# An antibody Fv against a Rheinheimera toxin

The target was a toxin from Rheinheimera, or possibly one domain of it.

Target sequence: MLTLQLSEQSKEDLTVIADFTLAEFGEYQAYIYYQQLLKMFDLLCTQPLLGKDCSDIRTGVRRIVHRSHCIYYRVKGDTLLILRILSRWQDPLAKLR

Its binding site combined a strand running from Thr3 to Leu6, a helical surface spanning Glu8 to Ala18 and Tyr31 to Asp42, and a further strand bearing Arg74 and Lys76. The binder was an antibody Fv.

Starting design: VH: EVQLQESGPSLVKPSQTLSLTCSVTGDSVSNDDWSWIRKFPGNKLEYMGYIDDDGDTYYHPSLKSRISITRDTSKNQYYLQLNSVTTEDTATYYCASSGLDVWGAGTTVTVSS VL: DIVLTQSPATLSVTPGDSVSLSCRASQSVIFVLHWYQQKSHESPRLLIKYAKFRESGIPSRFSGSGSGTDFTLSINSVETEDFGMYFCQQAFRSPYTFGGGTKLEIK

This is the structural model for those sequences.
């Protein structure tokens, strides 16, 4: 069982998502989205291979779709590291380098 | 096992520059985000800023005009520089890893004439 | 800046008591809220991250709950080694901020 960690960049991604979700859908739907996101993170901590392999972007990176976003993550030792949470329309190469 | 250790002067005069070093062992300084935090007398904690794995920095807005966080990957160290200090900068300074799960032991810096 | 208000400021208990420490944020931090313990002359120790995820090596008597603006650290059956300062911290919006702390002391 892996320990959850969000990178500084993924936390900034989360602020953008939070502002958008609150503005477009209101507090209740934003709360539901965050609870679902936490459940996805918990699932990835127990089953880190669920996401698709994206080693073409960066070695060890995996991707899983959650609603309108893609969660990019990797395993680092005993840590599940969330690298980015990007809109499905964003270019991951420009954001992950 | 990641370990962090602060080093630097324990006494700095007002208007001078405070310079601290954090030595990192057990991981490369280029593999994580690294933070500086300080604790004032009276148990108030302040997050000062970080340097990320790309070398980009973030600084607390109240410090932005006088703070600098840098790193040296060849020495596996990162640094805090705080210019124009006053007695209000007297604190215990900590370096810490990403997510603040590993902390140094802390170094107390007194700013006094 | 997001202000974190911790209550009570001091909590006096007997070992074996169960306690709850409150942290309230001036605006939503969704779930990006962490809890630290600091004993005299020691560096802070991360207990709980992201509201509810216990850090490795932290006893199961510690648990975290809450979301948005209202968060709780619970300690079931306080042990003598648990006395000290407890701080919450948000890392959702810059500048990241800490609460003023709750002192857990022996009655």
């Amino acid at each position: 069982m892996l320990t959850l960690q969000l990178s500084e960049q993924s936390k900034e991604d989360l602020t953008v998502i939070a502002d958008f979700t609150l503005a477009e859908f209101g507090e209740y739907q934003a709360y539901i989205y965050y609870q679902q996101l936490l459940k996805m993170f918990d699932l990835l901590c127990t089953q880190p291979l669920l996401g698709k392999d994206c080693s073409d972007i960066r070695t060890g990176v995996r991707r899983i779709v959650h609603r309108s976003h893609c969660i990019y993550y990797r395993v680092k030792g005993d840590t599940l590291l969330i690298l980015r949470i990007l809109s499905r329309w964003q270019d991951p190469l420009a954001k992950l380098r | 096992e990641v370990q962090l250790q602060e080093s630097g002067p324990s006494l700095v005069k007002p208007s001078q520059t405070l310079s601290l070093t954090c030595s990192v062992t057990g991981d490369s300084v280029s593999n994580d985000d690294w933070s500086w935090i300080r604790k004032f007398p009276g148990n108030k904690l302040e997050y000062m800023g970080y340097i990320d794995d790309d070398g980009d920095t973030y600084y607390h807005p109240s410090l932005k005009s006088r703070i600098s966080i840098t790193r040296d990957t060849s020495k596996n160290q990162y640094y805090l520089q705080l210019n124009s200090v006053t007695t209000e900068d007297t604190a215990t300074y900590y370096c810490a890893s990403s997510g603040l799960d590993v902390w140094g032991a802390g170094t107390t810096v007194t700013v006094s004439s | 800046d997001i202000v974190l208000t911790q209550s009570p400021a001091t909590l006096s208990v007997t070992p074996g008591d169960s306690v709850s420490l409150s942290c309230r944020a001036s605006q939503s931090v969704i779930f990006v809220l962490h809890w630290y313990q600091q004993k005299s002359h020691e560096s802070p120790r991360l207990l709980i991250k992201y509201a509810k995820f216990r850090e490795s090596g932290i006893p199961s008597r510690f648990s975290g709950s809450g979301s948005g603006t209202d968060f709780t650290l619970s300690i079931n059956s306080v042990e003598t080694e648990d006395f000290g300062m407890y701080f919450c911290q948000q890392a959702f919006r810059s500048p990241y901020t800490f609460g003023g702390g709750t002192k857990l002391e022996i009655k």

Numbering is sequential along each chain. Binder residues are marked VH or VL, and unmarked residues belong to the target. Each round modified the reference, the best design up to that point. All structures and binding outcomes here were computed, and none was measured.

## The VL aromatics and the surrounding loops

Introduced into the starting design in round 1, VL phenylalanine 31 to serine and VL tyrosine 50 to arginine were a large predicted setback for binding. VL Phe31, in CDR-L1, had nestled against Leu14, Tyr34, Leu38 and Phe41. VL Tyr50, in CDR-L2, had lain along Leu4, Gln5 and Leu6, hydrogen bonding to Gln5 and the Leu6 backbone. The variant could not be placed reliably, plausibly because polar side chains had replaced both rings on a largely hydrophobic surface.

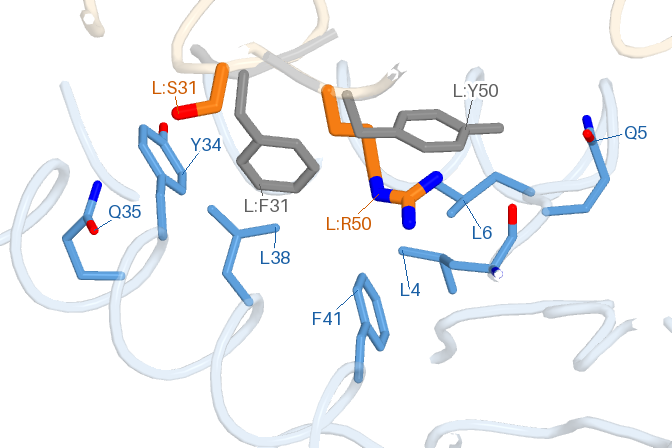
VL Ser31 and Arg50 near Leu4 to Leu6, Tyr34 and Leu38, overlaid on the earlier pose, with old side chains gray, new ones orange and target residues blue. Throughout, dashed lines are the polar contacts of just the one model drawn; the text follows the consensus of the predictions, so the two can differ.

The thing to know about round 2, VL tyrosine 50 to arginine with VL phenylalanine 53 to tyrosine, is that it greatly weakened the predicted interaction. VL Phe53, also in CDR-L2, had rested on Leu4 and Leu38, where an added hydroxyl might be unwelcome. No dependable complex emerged, so keeping VL Phe31 was not enough.

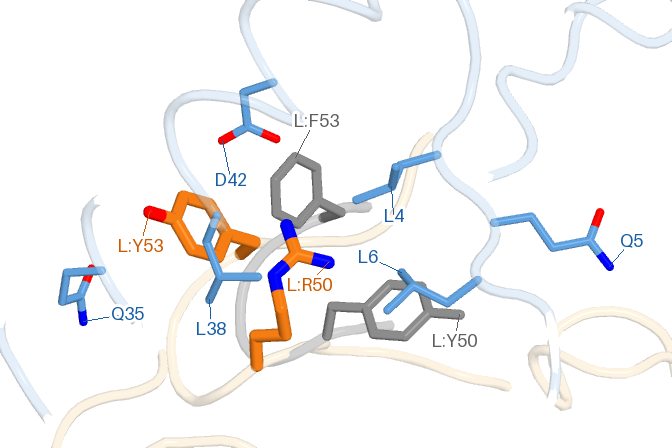
VL Arg50 and Tyr53 with Leu4 to Leu6, Leu38 and Asp42.

For round 3, VH serine 98 to aspartate with VL arginine 93 to lysine, the computed verdict was unfavorable. VH position 98, in CDR-H3, only grazed Gln5 before and after. VL Arg93, in CDR-L3, had formed a salt bridge with Asp19, which the shorter lysine did not maintain. Elsewhere, VL Ala91 gained a backbone hydrogen bond to Lys11, while VH Asp27 lost its salt bridge to Lys76 and VH Asp33 its hydrogen bond to the Glu8 backbone. The missing Asp19 bridge was one possible cause.

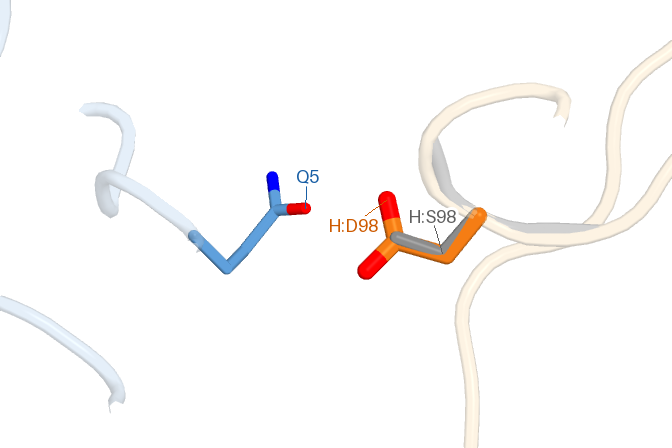
VH serine 98 to aspartate beside Gln5, with the old binder overlaid on the new pose.

The round 4 variant, VH aspartate 54 to tryptophan with VL tyrosine 50 to tryptophan, was modelled as a severely compromised binder with no settled position. VH Asp54, in CDR-H2, had only brushed Gln9 and Arg97. The VL substitution was the likelier cause, since tryptophan is bulkier than tyrosine and lacks its hydroxyl.

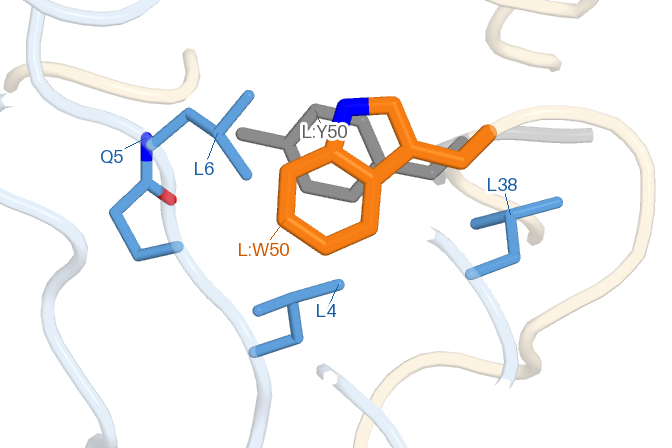
VL Trp50 near Leu4 to Leu6 and Leu38, overlaid on the earlier pose.

With VL phenylalanine 53 to valine and VL phenylalanine 92 to methionine in round 5, the complex was expected to form far less readily. VL Val53 gave up Leu4 and hardly reached Leu38 or Asp42. VL Phe92, in CDR-L3, had covered Leu14, Thr15 and Ala18, whereas the methionine lay against Lys11, Leu14 and Thr15. VL Ile30 picked up Ala18, VL Lys52 bonded to Gln35 and VL Ser67 met Tyr31, while the VH Asp27 and Asp33 bonds were lost again. Valine was probably too short to span the two leucines.

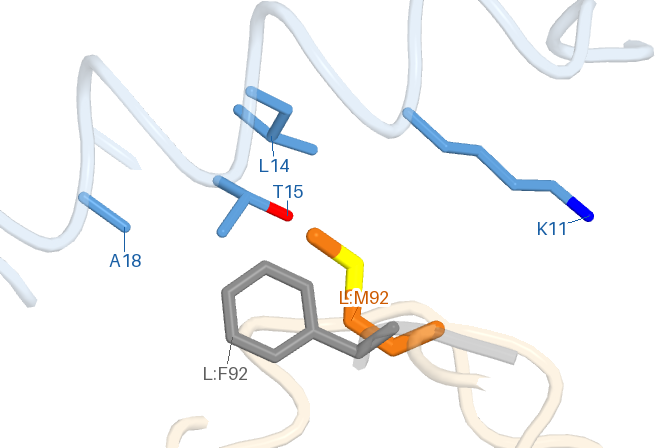
VL phenylalanine 92 to methionine beside Lys11, Leu14, Thr15 and Ala18.

In round 6, VL phenylalanine 31 to valine and VL tyrosine 50 to aspartate were a major setback for predicted binding, leaving no credible pose. Valine offered much less surface to the patch around Tyr34, and aspartate would have put a charge beside Leu4 and Leu6.

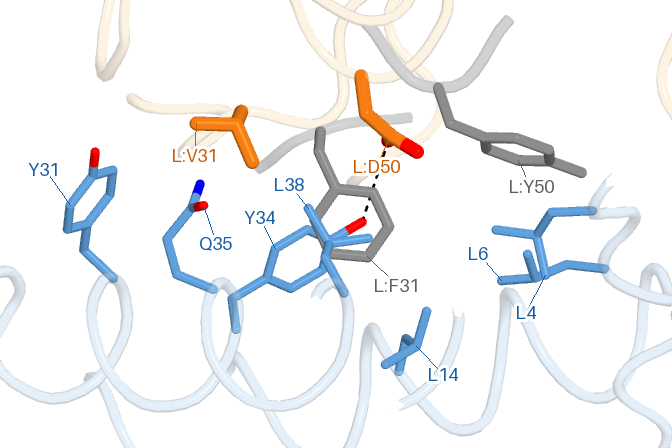
VL Val31 and Asp50 with Leu4, Leu6, Leu14, Tyr34 and Leu38.

Round 7, VH aspartate 32 to leucine with VL alanine 91 to glycine, sharply weakened the modelled interaction and left the pose unresolved. VH Asp32, in CDR-H1, had only skimmed Lys76, as VL Ala91 had Lys11. Such light contacts did not explain the result, though losing an acid near Lys76 or loosening CDR-L3 might have mattered.

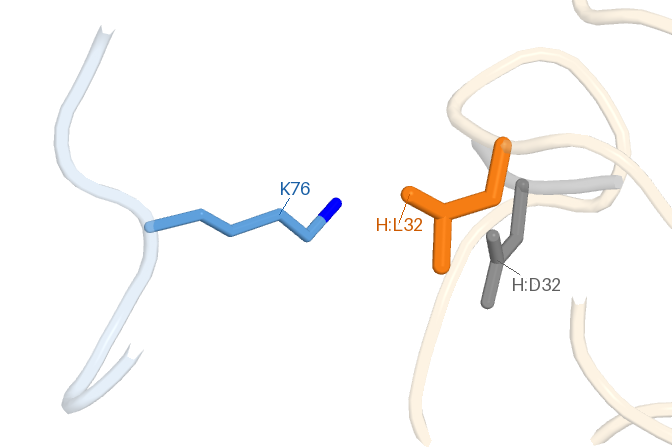
VH aspartate 32 to leucine near Lys76.

Looking at round 8, VL tyrosine 50 to glycine with VL phenylalanine 53 to tyrosine, the predicted verdict was strongly unfavorable. Glycine removed the whole side chain that had followed Leu4 to Leu6, and no reliable complex was found. As in round 2, the effect of VL Tyr53 could not be separated.

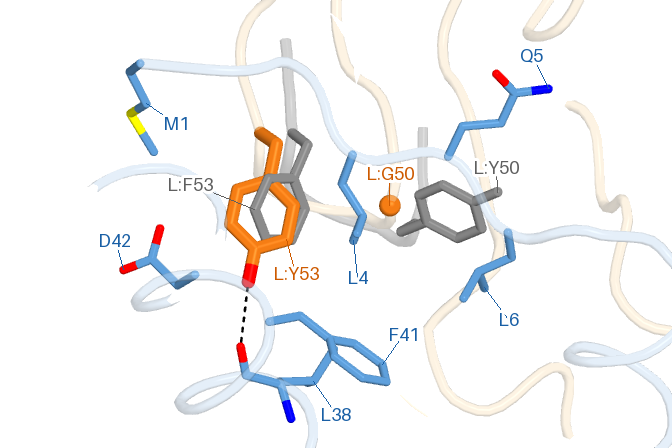
VL Gly50 and Tyr53 with Leu4 to Leu6, Leu38 and Phe41.

The round 9 variant, VL valine 32 to isoleucine with VL tyrosine 50 to tryptophan, behaved in the model as a much poorer binder, without a trustworthy pose. VL Val32, in CDR-L1, had sat at the fringe of Lys11 and Leu14, and its substitution was conservative. Tryptophan had now fared badly with two different partners, suggesting that an aromatic ring alone did not suffice along the strand.

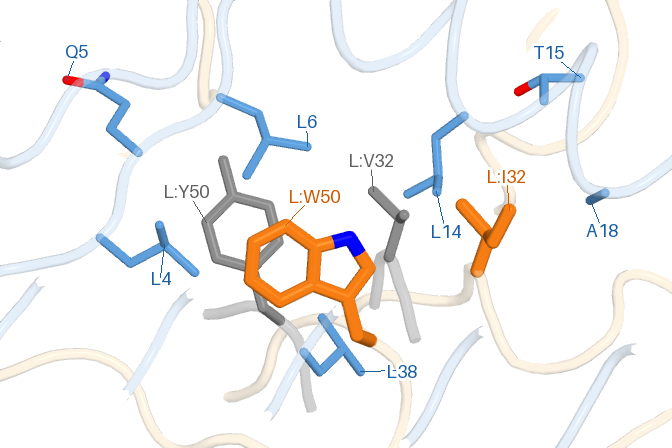
VL Ile32 and Trp50 with Leu4 to Leu6, Leu14 and Ala18.

## The polar contacts and their hydrophobic neighbors

When round 10 made VH aspartate 33 to tyrosine and VH tyrosine 50 to asparagine, the complex was predicted to form much less readily. Both residues had pressed against Glu8, and VH Asp33 had hydrogen bonded to its backbone despite the nearby like charge. The variant had no stable placement. Adding bulk at one position while removing a ring at the other may have spoiled the fit around Glu8.

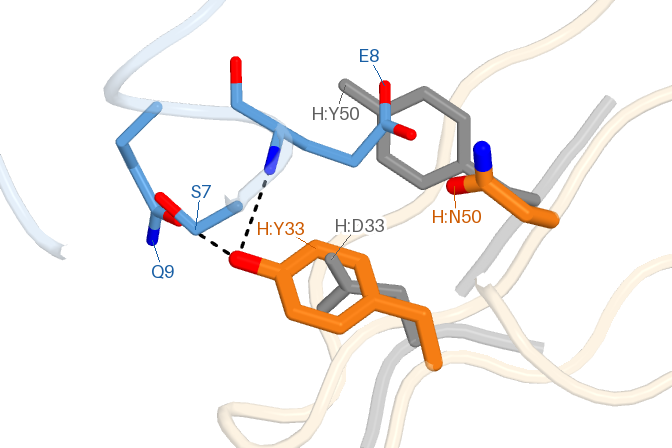
VH Tyr33 and Asn50 near Ser7, Glu8 and Gln9.

Introduced in round 11, VL valine 32 to lysine and VL lysine 52 to arginine were a severe computed setback, with no well-defined complex. VL Lys52, in CDR-L2, had made only glancing contact with Leu38. The old contacts explained little, although VL Lys32 would have brought a positive charge close to Lys11 and the nonpolar Leu14.

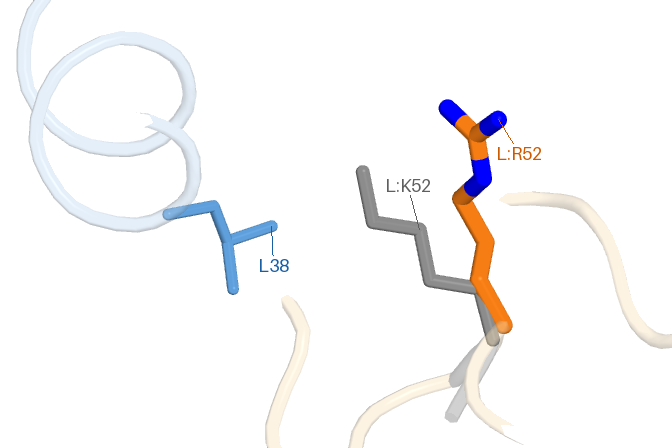
VL lysine 52 to arginine near Leu38, overlaid on the earlier pose.

Round 12, VH aspartate 27 to glutamate with VH aspartate 32 to serine, left the predicted interaction about the same. VH Glu27, in CDR-H1, preserved the salt bridge to Lys76, while VH Ser32 lost a marginal contact with that lysine. An acid at VH position 32 therefore seemed dispensable here, so charge loss alone was unlikely to explain round 7. The reference was unchanged.

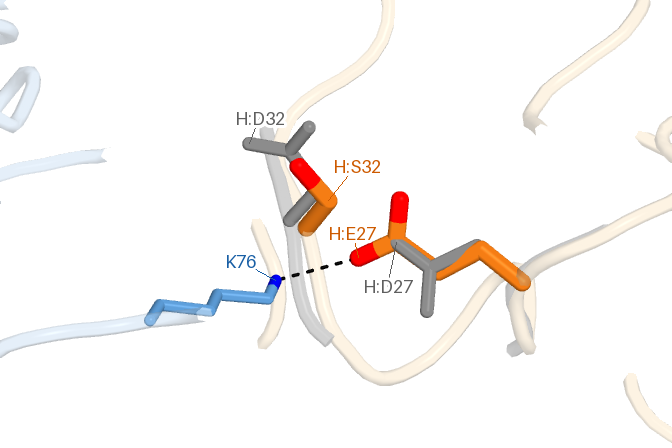
VH Glu27 and Ser32 near Lys76.

For round 13, VL phenylalanine 31 to tyrosine with VL tyrosine 50 to leucine, the modelled verdict was heavily unfavorable, and the pose was uncertain. The first substitution added a hydroxyl where the ring had met Leu14, Tyr34, Leu38 and Phe41. The second stayed hydrophobic but removed the hydroxyl available for bonding to the strand. Either could have been responsible.

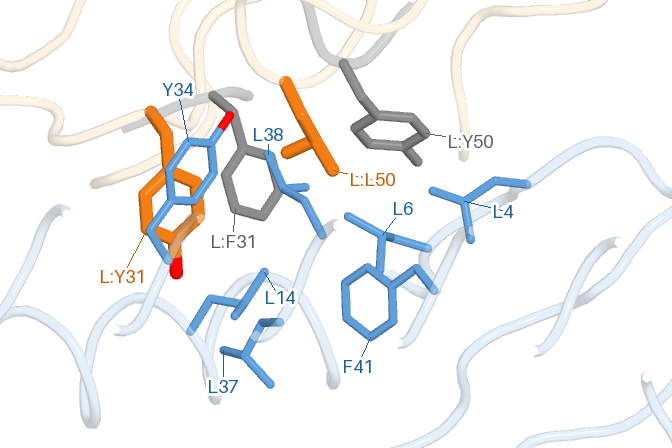
VL Tyr31 and Leu50 with Leu4, Leu6, Leu14, Tyr34, Leu38 and Phe41.

The round 14 variant, VH aspartate 53 to glutamate with VL phenylalanine 92 to leucine, was predicted to be an improved binder. VH Asp53, in CDR-H2, had made no lasting contact, but the longer glutamate formed a salt bridge with Lys76. VL Leu92 left Leu14, Thr15 and Ala18 for Lys11, while VL Ile30 took up Ala18 and VL Ala91 gained a backbone hydrogen bond to Lys11. VH Asp27 lost its bridge, and VH Asp33 lost both its hydrogen bond and its like-charge approach to Glu8. Those VH losses had also occurred in rounds 3 and 5, so they probably did not decide the outcomes alone. Neither substitution was isolated, and both entered the new reference.

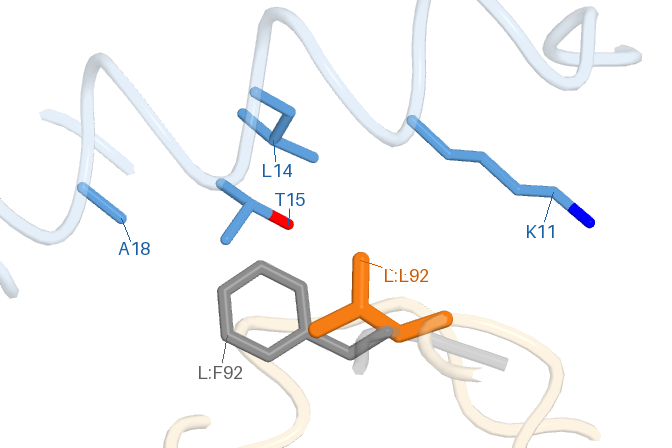
VL phenylalanine 92 to leucine beside Lys11, Leu14, Thr15 and Ala18.

## The helical patch and the strand edge

After VH asparagine 31 to glutamate and VL phenylalanine 31 to serine in round 15, the complex was expected to form far less readily than the reference. VH Asn31, in CDR-H1, had made a backbone hydrogen bond to Lys76, and the VL Phe31 contacts had by now extended to Leu37. No convincing pose remained, which suggested that serine again left the hydrophobic patch uncovered, although the glutamate may have contributed.

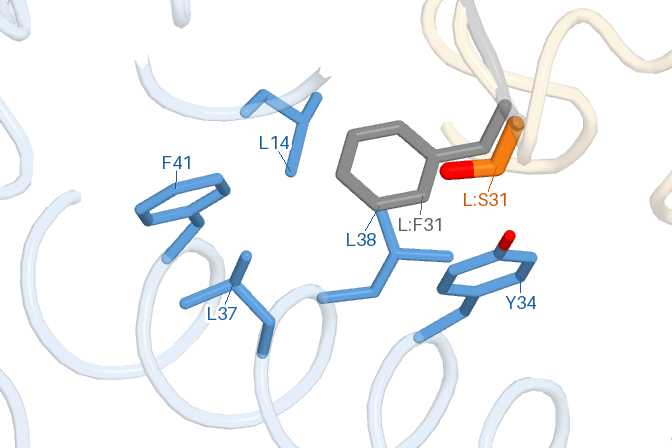
VL Ser31 near Leu14, Tyr34, Leu37, Leu38 and Phe41, overlaid on the earlier pose.

Introduced in round 16, VH serine 98 to tyrosine and VL glutamate 55 to methionine were an improvement for predicted binding. VH Ser98 had had no persistent contact, whereas the tyrosine reached Gln5 and lay against it. VL Glu55, in CDR-L2, had scarcely met Thr3, and the methionine settled onto it. Larger or less polar side chains apparently covered more of the strand, though their separate shares were unknown. Both were carried into the reference.

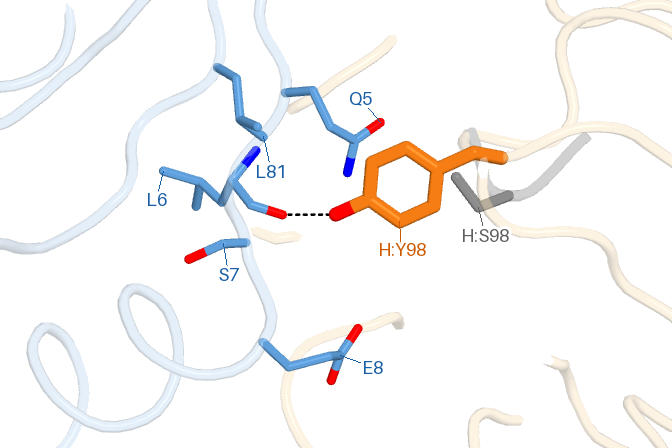
VH serine 98 to tyrosine with Gln5, Leu6, Ser7, Glu8 and Leu81.

Round 17, VL phenylalanine 31 to leucine with VL tyrosine 96 to histidine, greatly weakened the computed interaction. VL Leu31 kept Tyr34 and Leu38 but lost Leu14, Leu37 and Phe41. VL Tyr96, in CDR-L3, had hydrogen bonded to Glu8 and Lys11, which the histidine only grazed. Both replacements seemed too short for the original contacts.

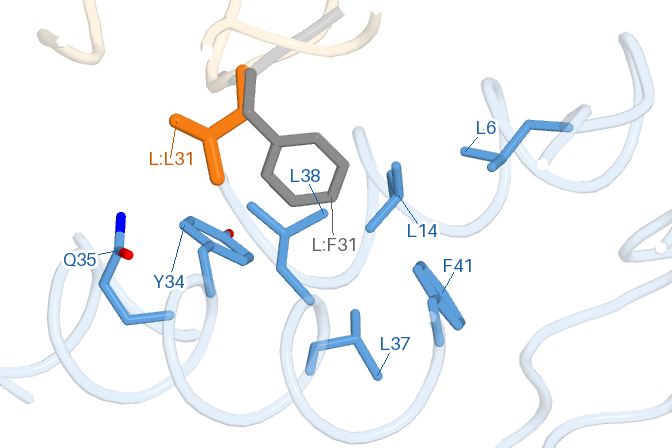
VL phenylalanine 31 to leucine among Leu14, Tyr34, Leu37, Leu38 and Phe41.

## The interface as a whole

The best design was the round 16 variant, carrying VH Glu53, VH Tyr98, VL Met55 and VL Leu92. It was predicted to bind better than the starting design, and its interface was modelled with confidence.

Final design: VH: EVQLQESGPSLVKPSQTLSLTCSVTGDSVSNDDWSWIRKFPGNKLEYMGYIDEDGDTYYHPSLKSRISITRDTSKNQYYLQLNSVTTEDTATYYCASYGLDVWGAGTTVTVSS VL: DIVLTQSPATLSVTPGDSVSLSCRASQSVIFVLHWYQQKSHESPRLLIKYAKFRMSGIPSRFSGSGSGTDFTLSINSVETEDFGMYFCQQALRSPYTFGGGTKLEIK

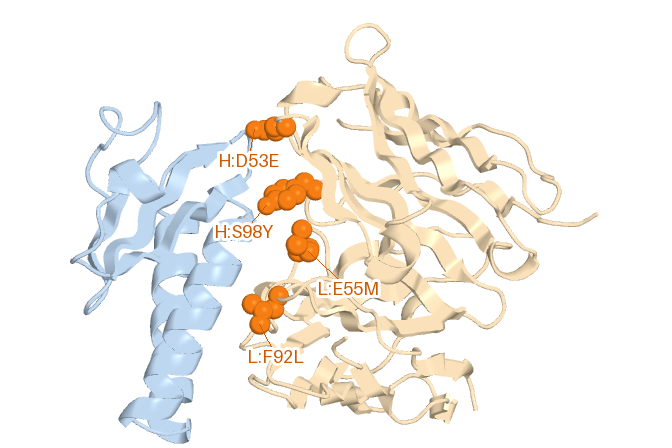
The final complex, with the target pale blue, the binder pale orange and the side chains that differ from the start as orange spheres.

The predictions favored an aromatic core on VL: Phe31 in the patch formed by Leu14, Tyr34, Leu37, Leu38 and Phe41, Tyr50 lying along and hydrogen bonding to the Leu4 to Leu6 strand, and Phe53 spanning Leu4 and Leu38. Every variant that altered these positions fared far worse, although each carried two substitutions.

Around that core, they favored covering the strand with VH Tyr98 at Gln5 and VL Met55 at Thr3, alongside the hydrogen bonds from framework residue VL Lys49 to Gln5 and the Leu4 backbone. Glu8 and Lys11 suited a long hydrogen-bonding side chain, VL Tyr96, while VL position 92 accepted leucine. Lys76 suited acidic partners, supplied in the final model by VH Glu53 and Asp32, with a backbone hydrogen bond from VH Asn31.

The predictions argued against shrinking or charging the VL aromatics, or assuming that another ring would serve. They also counselled caution around Glu8 and at lightly contacting positions such as VL Val32 and Ala91, where few contacts did not guarantee a harmless substitution.